# Side-chain replacements in an antibody Fv against a Nocardia ESAT-6-like protein

A largely helical surface that mixes hydrophobic and charged side chains poses a chemical problem: a binder must cover the nonpolar groups without stranding charges away from water or a partner. Here the surface belongs to an ESAT-6-like protein from Nocardia, and the binder is an antibody Fv. All structures and binding changes described are computed predictions, not experimental observations.

Target sequence: MSTPEPAVSADLEQVKALGVTALGIANQCRDGLTALEADVREVLEGWTGNNSDAFSAGWDEFHQGAVEVWDALVELASKLGVTADTLRTTDQTSATGTSLNMT

Starting design: VH: QVQLVQSGAEVKKPGASVKVSCKASGYLFLVYYMHWVRQAPGQGLEWMGRIYPYSGSTKYAPRLQDRVTMTRDTSTSTVYMELSSLRSEDTAVYYCARPNPSTGGWYLSIVYWGQGTTVTVSS VL: DVVMTQSPLSLPVTLGQPASISCKSSQSLQFFKSSNELNWFQQRPGQSPRRLIYKGSTRDSGVPDRFSGSGSGTDFTLKISRVEAEDVGVYYCMQGLELPLTFGQGTRLEIK

Folding the sequences together gives this model.
Amino acid sequence: MSTPEPAVSADLEQVKALGVTALGIANQCRDGLTALEADVREVLEGWTGNNSDAFSAGWDEFHQGAVEVWDALVELASKLGVTADTLRTTDQTSATGTSLNMT
Amino acid sequence: QVQLVQSGAEVKKPGASVKVSCKASGYLFLVYYMHWVRQAPGQGLEWMGRIYPYSGSTKYAPRLQDRVTMTRDTSTSTVYMELSSLRSEDTAVYYCARPNPSTGGWYLSIVYWGQGTTVTVSS
Amino acid sequence: DVVMTQSPLSLPVTLGQPASISCKSSQSLQFFKSSNELNWFQQRPGQSPRRLIYKGSTRDSGVPDRFSGSGSGTDFTLKISRVEAEDVGVYYCMQGLELPLTFGQGTRLEIK
């Protein structure tokens, strides 16, 4: 159902909800990268040679890119109005929404 | 702009406890780790531990593990460091500090520093 | 724990001349092939530390280009190509490979 607001105006609550979604994606990126890094360290333990060097270089580039994506998503969420109070309120009221499990 | 503002100087007697606060602003407090680092007079820097404000999860330097407690208040975006059973060697400037994940990972960098809190322990 | 050792501990330098500070770690700081988890900090008198260099050689934003970092593995160097009066202070290296984070003893840079 359309609102009485002009078509060019964004609903502040919808914009903030988008920010919460971006943080959910950022948290998944961080958690996934952390788990994968543990596996990569185990694979590289004791492994040497040209193939190991190539894998390591590829991993380093991927890892840096993933951290940059995380940082960008967090910055985006902040610019879309997400605050500490937003995260606390969302966490308390959401049983089925975007996961914000950040250990 | 990131700001970390710490509580004022404290003078304590041996055996007492001290609780230093660090109020964060200018960023999304809950998703960044916070470190505590201290510096005794004329000495170098010693990492004390870190907290993840969202969960309250902590990790402490083994030397201090029995005496340090880090907590936070998410409603005021404030981190606390409490050091108990104070001794004269605990006299130091105590800093809170935050990482920048893109330039050193989520909890292995230190980039933004509070102004420091001087804690003096004397009998 | 990773032990960080700096030399010299005291470094008097004439204005406009180069300065060089060494930092050695007790184990390799290479995180995978392409990065070394070594940071350099400057602490001016009465101030909080400020990061100058991360990943061994990358200058932080706003750091003058007269500061440069080099080295890999266990041996690292911070260079100042032309020391200025504002560079007076203590310089620390720090490893960012693992917890606990550990620092070198510090190098006090003075103008002589």
């Amino acid at each position: 159902m359309s609102t009485p607001e002009p078509a060019v105006s964004a609903d502040l609550e919808q914009v903030k909800a988008l920010g919460v979604t971006a943080l959910g994606i950022a948290n998944q990126c961080r958690d996934g990268l952390t788990a994968l890094e543990a596996d990569v360290r185990e694979v590289l333990e004791g492994w040497t040679g040209n193939n190991s060097d190539a894998f390591s270089a590829g991993w380093d580039e991927f890892h840096q890119g993933a951290v940059e994506v995380w940082d960008a998503l967090v910055e985006l969420a902040s610019k879309l109005g997400v605050t500490a109070d937003t995260l606390r309120t969302t966490d308390q009221t959401s049983a089925t929404g975007t996961s914000l499990n950040m250990t | 702009q990131v700001q970390l503002v710490q509580s004022g100087a404290e003078v304590k007697k041996p055996g007492a406890s001290v609780k230093v606060s660090c109020k964060a602003s200018g960023y999304l407090f809950l998703v960044y780790y916070m470190h505590w680092v201290r510096q005794a007079p004329g000495q170098g820097l010693e990492w004390m531990g870190r907290i993840y404000p969202y969960s309250g999860s902590t990790k402490y330097a083994p030397r201090l593990q029995d005496r340090v407690t880090m907590t936070r208040d998410t409603s005021t975006s404030t981190v606390y460091m409490e050091l108990s059973s104070l001794r004269s060697e605990d006299t130091a400037v105590y800093y809170c500090a935050r990482p920048n994940p893109s330039t050193g990972g989520w909890y292995l960098s230190i980039v933004y520093w509070g102004q420091g809190t001087t804690v003096t322990v004397s009998s | 724990d990773v032990v960080m050792t700096q030399s010299p501990l005291s470094l008097p330098v004439t204005l406009g001349q180069p300065a060089s500070i060494s930092c050695k770690s007790s184990q390799s700081l290479q995180f995978f092939k392409s990065s070394n988890e070594l940071n350099w900090f400057q602490q001016r008198p009465g101030q909080s530390p400020r990061r100058l260099i991360y990943k061994g050689s990358t200058r932080d934003s706003g750091v003058p280009d007269r500061f440069s970092g080099s080295g890999s593995g266990t041996d690292f160097t911070l260079k100042i190509s032309r020391v200025e009066a504002e560079d007076v202070g203590v310089y620390y290296c720090m490893q960012g490979l693992e917890l606990p984070l550990t620092f070198g003893q510090g190098t006090r840079l003075e103008i002589k």

Numbering runs sequentially along each chain and follows no antibody scheme. Binder residues are marked VH or VL, and unmarked residues belong to the target. Each mutant is compared with its parent, the best design up to that point.

## VH V31L

By the model's reckoning, the VH V31L mutant is a weaker binder than the parent. In CDR-H1, VH Val31 lies against Trp70, Val74 and Met102, whereas the mutant cannot be placed reliably. Leucine is also hydrophobic but longer, which suggests that space here is limited.

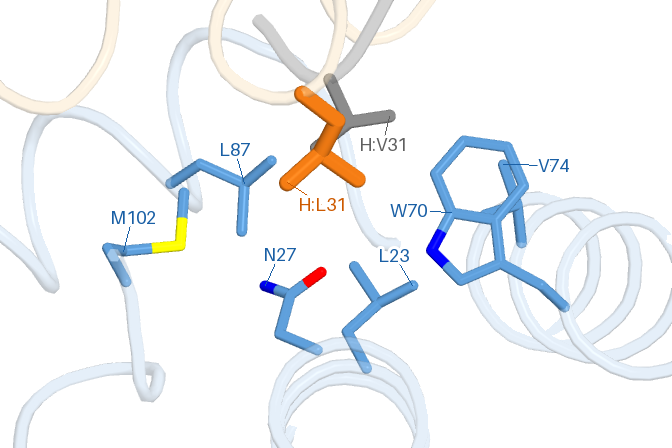
VH V31L, with the old side chain gray, the new one orange and target residues, including Trp70, Val74 and Met102, blue. These views use one predicted model apiece and draw its polar contacts as dashes; the text goes by what most predictions agree on, which may be fewer bonds.

## VH P101W

With VH P101W, predicted binding weakens sharply. VH Pro101 in CDR-H3 rests on Trp70, and the mutant's position on the target is uncertain. The replacement adds a bulky indole and removes proline's backbone constraint, either of which could disturb the loop's fit.

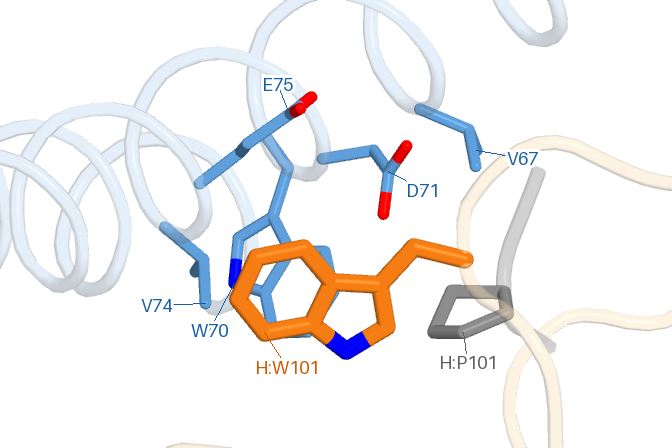
VH P101W laid onto the parent's pose, near Val67, Trp70 and Val74.

## VH Y32V

For the VH Y32V mutant, computed affinity falls far below the parent's. VH Tyr32 in CDR-H1 covers Trp70 and Val74. No dependable complex emerges with valine, whose short, branched side chain probably cannot match the reach of an aromatic ring.

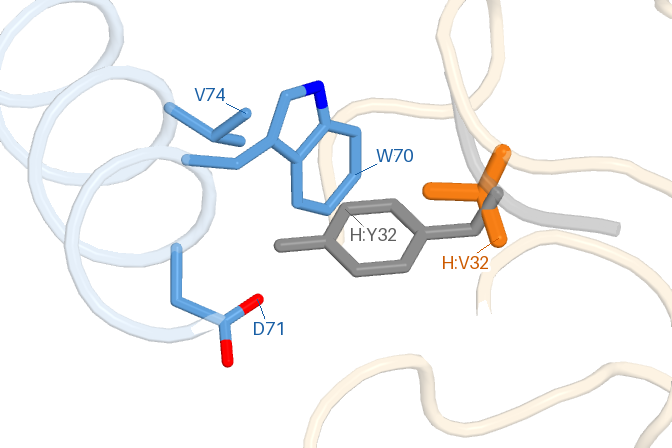
VH Y32V beside Trp70, Asp71 and Val74.

## VH L28H/VL K33N

The model classes VH L28H/VL K33N as strongly affinity-reducing. In the parent, VH Leu28 of CDR-H1 sits among Leu23, Val74, Val82, Thr83 and Leu87, while VL Lys33 of CDR-L1 meets Asp53 and Ser56. Histidine brings polarity to a mostly nonpolar patch, and asparagine removes a positive charge near an acid. The mutant has no reliable pose, and the effects cannot be separated.

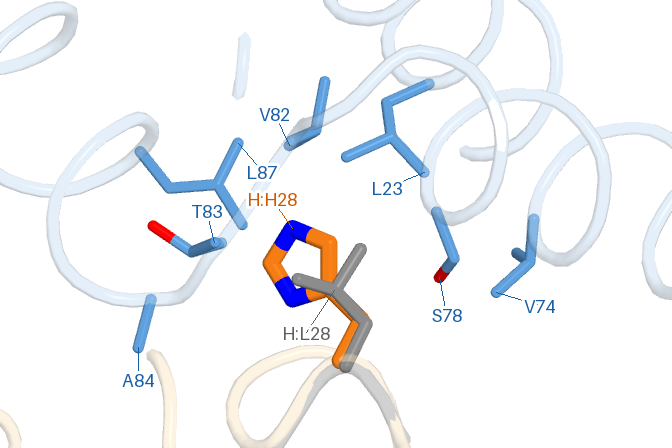
VH L28H laid onto the parent's pose, among Leu23, Val74, Val82, Thr83 and Leu87.

## VH W106V

VH W106V merits attention because it greatly impairs predicted binding. VH Trp106 in CDR-H3 spans Arg30, Leu33, Val67 and Trp70. Valine presumably offers too little surface for this space, although the mutant's geometry is too uncertain to show it.

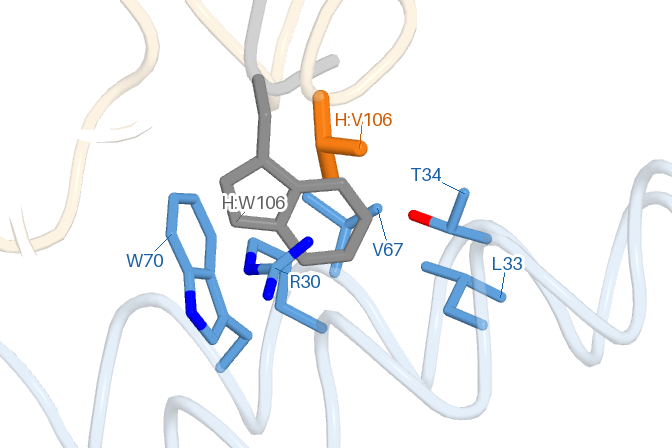
VH W106V facing Arg30, Leu33, Val67 and Trp70.

## VH S102D

With VH S102D in place, the Fv is expected to bind far worse. VH Ser102 in CDR-H3 has a backbone hydrogen bond with Gln64, and the model finds no convincing arrangement for the mutant. A carboxylate may be costly to shield from water here, or may be repelled by nearby Asp71.

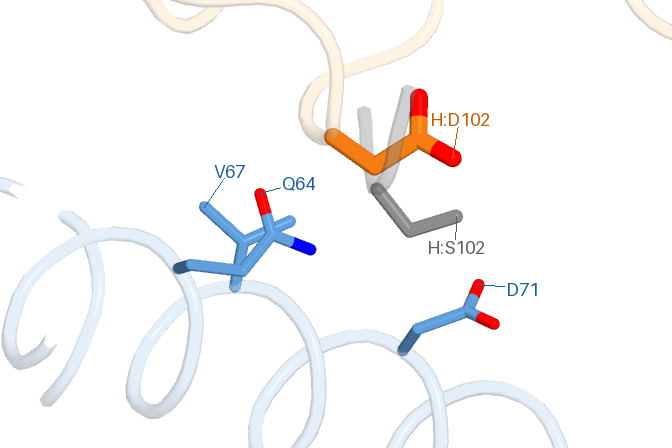
VH S102D near Gln64, Val67 and Asp71.

## VH W106F

The model ranks the VH W106F mutant as a stronger binder than the parent. Phenylalanine keeps tryptophan's contacts with Arg30 and Trp70 but gives up Leu33 and Val67. Elsewhere, VH Tyr33 reaches Arg30 and VH Tyr52 gains a hydrogen bond to Asn27. VH Tyr54 loses its hydrogen bond to Asp91 and takes over contact with Leu23 from VH Leu28.

Set beside the valine result, this suggests that the position needs an aromatic face, and that a smaller ring lets neighbouring loops settle more favorably. VH W106F is carried forward.

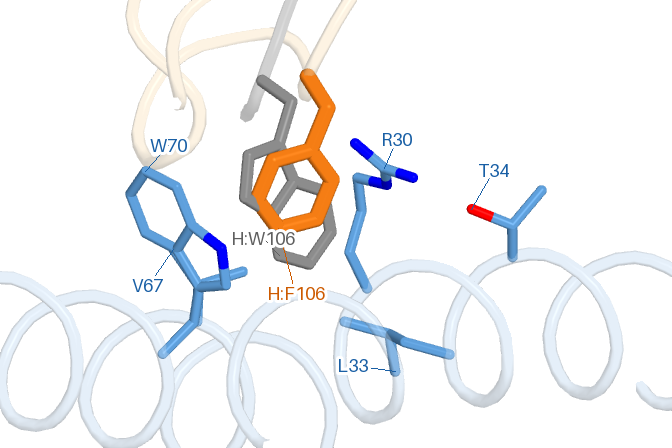
VH W106F with Arg30, Leu33, Val67 and Trp70.

## VH Y54T

With VH Y54T, modelled binding weakens. VH Tyr54 in CDR-H2 lies against Leu23, whereas threonine touches Met102. VH Phe29 and VH Leu30 also lose Ala84, and VH Tyr33 loses Arg30, so the tyrosine ring may help to seat the adjacent CDR-H1.

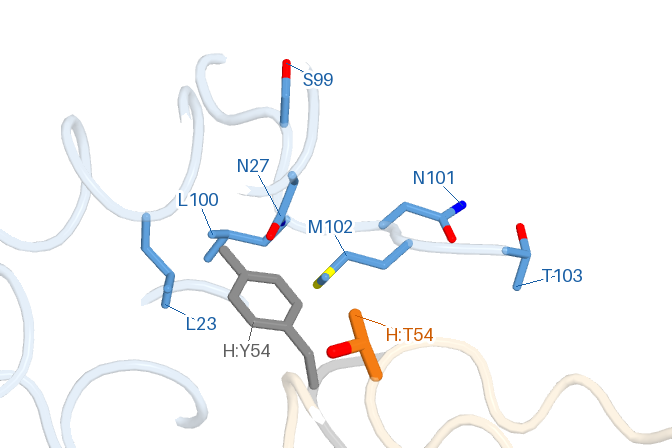
VH Y54T near Leu23, Asn27 and Met102.

## VH F29R/VL F31D

For the VH F29R/VL F31D mutant, predicted affinity falls steeply. The parent sets VH Phe29 of CDR-H1 against Ala84, and VL Phe31 of CDR-L1 against Glu37 and Arg41. Both rings become charged groups, and no trustworthy pose results. Arginine may suit the nonpolar contact poorly and aspartate may repel Glu37, but neither can be blamed alone.

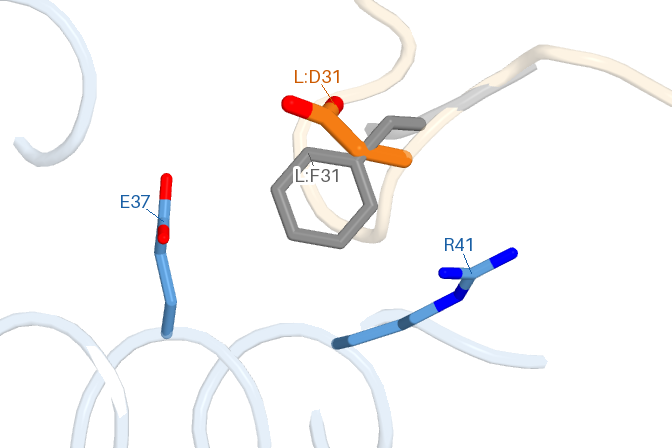
VL F31D laid onto the parent's pose, beside Glu37 and Arg41.

## VH L30Y

The computation marks VH L30Y as affinity-reducing. In CDR-H1, tyrosine retains leucine's contact with Ala84 and adds Leu87, while VH Leu28 regains Leu23. However, VH Phe29 parts from Ala84, VH Tyr33 from Arg30 and VH Tyr54 from Leu23. The larger side chain appears to gain local packing at its neighbours' expense.

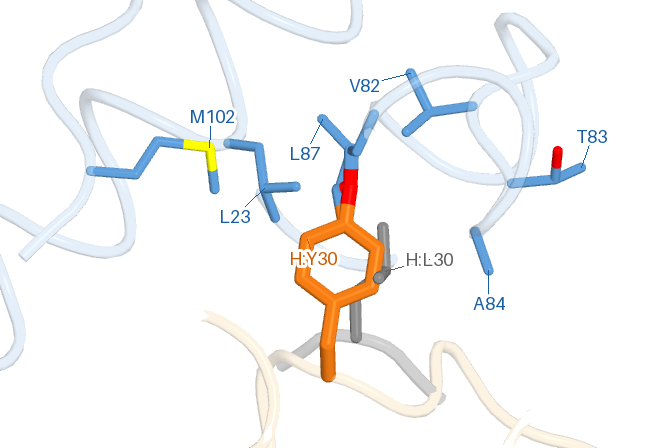
VH L30Y with Leu23, Ala84 and Leu87.

## VH S102A

VH S102A merits attention because it leaves predicted binding about the same. In this parent, VH Ser102 only grazes Val67, as does alanine. The hydroxyl thus seems dispensable, and the earlier aspartate penalty more likely reflects added charge or bulk. The parent keeps serine.

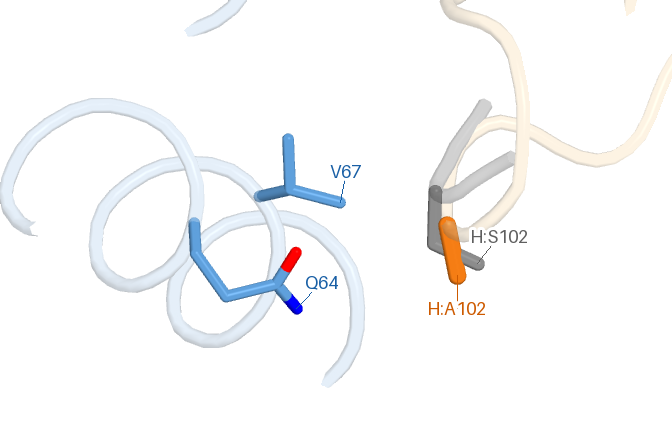
VH S102A beside Gln64 and Val67.

## VH L28D

With VH L28D in place, the Fv is expected to bind much more weakly. VH Leu28 contacts Val74 and Thr83 in the parent, and the mutant cannot be positioned with confidence. Burying a carboxylate there is probably costly. This single replacement supports a hydrophobic preference that the histidine double mutant could only suggest.

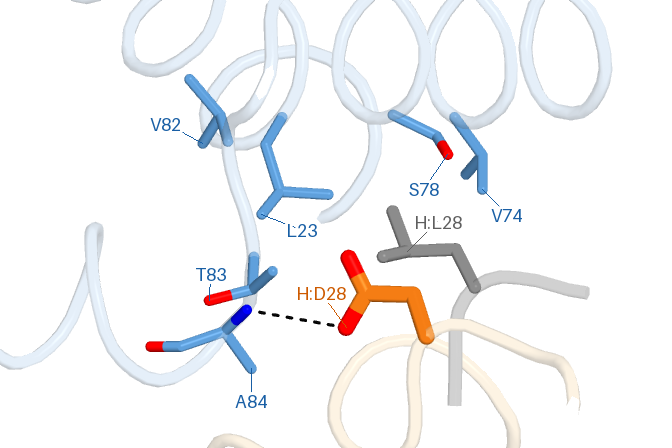
VH L28D among Leu23, Val74, Val82 and Thr83.

## VH V31A

By the model's estimate, the VH V31A mutant is a far stronger binder than the parent. Alanine keeps valine's contacts with Trp70 and Val74, while Leu23 passes to VH Leu30. VH Tyr107 now lies against Arg30 and hydrogen-bonds to it, although VH Tyr33 loses Arg30 and VL Ser34 loses its hydrogen bond to Asp60.

Since leucine was unfavorable here, a small side chain plausibly lets the loop fit more closely against the helices. VH V31A is carried forward.

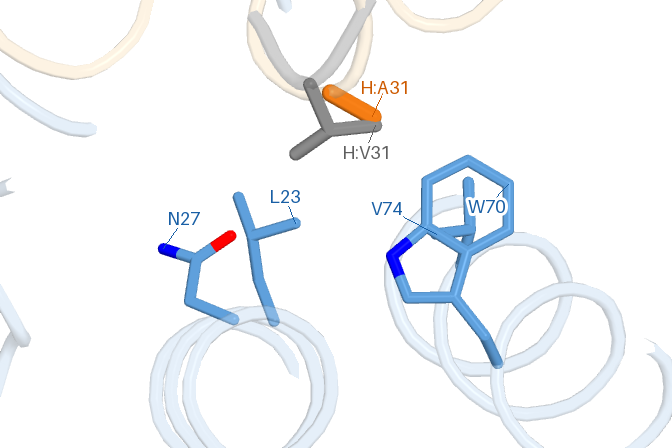
VH V31A facing Leu23, Asn27, Trp70 and Val74.

## VH Y33D/VL F32T

With VH Y33D/VL F32T, predicted binding improves. VH Tyr33 in CDR-H1 only brushes Arg30, whereas aspartate forms a salt bridge with it. In CDR-L1, VL Phe32 covers Glu37, Val40, Arg41, Leu44 and Trp59; threonine instead touches Asp60 and hydrogen-bonds to it.

Elsewhere, VH Tyr52 settles against Asn27, and framework residue VH Thr74 gains a hydrogen bond to Asp85. Arg30 loses its hydrogen bonds with VH Tyr52 and VH Tyr107 and comes close to the like charge of VH Arg50, while VH Phe106 loses a Val67 contact present in this parent. The new polar pairings may outweigh these costs, but neither replacement can be credited alone. Both are carried forward.

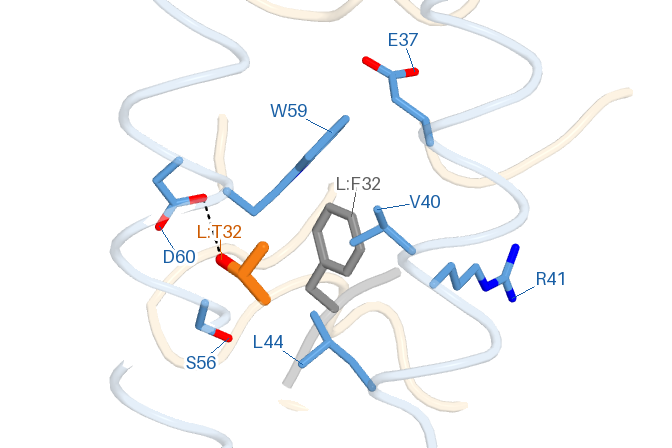
VL F32T with Val40, Arg41, Leu44, Trp59 and Asp60.

## VH S55T/VL F31A

For the VH S55T/VL F31A mutant, computed affinity stays roughly level. Neither serine nor threonine at VH position 55, in CDR-H2, engages the target consistently. VL Phe31 lies across Glu37, Val40 and Arg41, whereas alanine only skims Arg41 and Leu44.

Other shifts may compensate: VH Leu28 reaches Leu23, VL Thr32 exchanges packing against Asp60 for Leu44, and VL Lys33 hydrogen-bonds to the Trp47 backbone. The ring appears dispensable in this combination, but the parent is retained.

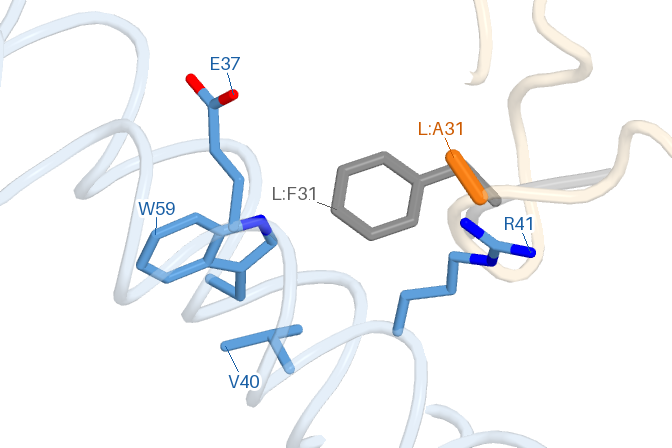
VL F31A near Glu37, Val40, Arg41 and Trp59.

## VH V31A/Y33D/W106F with VL F32T

The best design of the series combines VH V31A/Y33D/W106F with VL F32T. It is predicted to bind far better than the starting design, and its interface is modelled with confidence.

Final design: VH: QVQLVQSGAEVKKPGASVKVSCKASGYLFLAYDMHWVRQAPGQGLEWMGRIYPYSGSTKYAPRLQDRVTMTRDTSTSTVYMELSSLRSEDTAVYYCARPNPSTGGFYLSIVYWGQGTTVTVSS VL: DVVMTQSPLSLPVTLGQPASISCKSSQSLQFTKSSNELNWFQQRPGQSPRRLIYKGSTRDSGVPDRFSGSGSGTDFTLKISRVEAEDVGVYYCMQGLELPLTFGQGTRLEIK

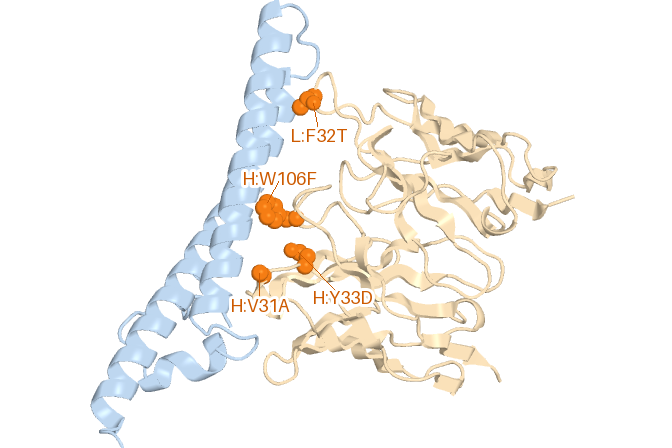
The final complex, with the target pale blue, the binder pale orange and side chains that differ from the start as orange spheres.

The predictions favor close, uncrowded packing around Trp70 and Val74. This comes from hydrophobic VH Leu28, small VH Ala31, aromatic VH Tyr32 and compact VH Pro101, with a ring at VH position 106, where phenylalanine outranks tryptophan. VH Leu30 and VH Tyr54 extend the cover to Leu23 and Leu87, and are preferred to tyrosine and threonine respectively.

Around this core, the favored design gives the target's charges complementary partners. VH Asp33 pairs with Arg30 and VL Thr32 with Asp60, although their benefit is established only jointly in the model. VL Ser34 also hydrogen-bonds to Asp60, and salt bridges join VL Lys33 to Asp53 and VL Glu98 to Arg41. The predictions argue against added bulk at VH positions 30, 31 and 101, valine in place of the rings at VH positions 32 and 106, and aspartate at VH positions 28 and 102.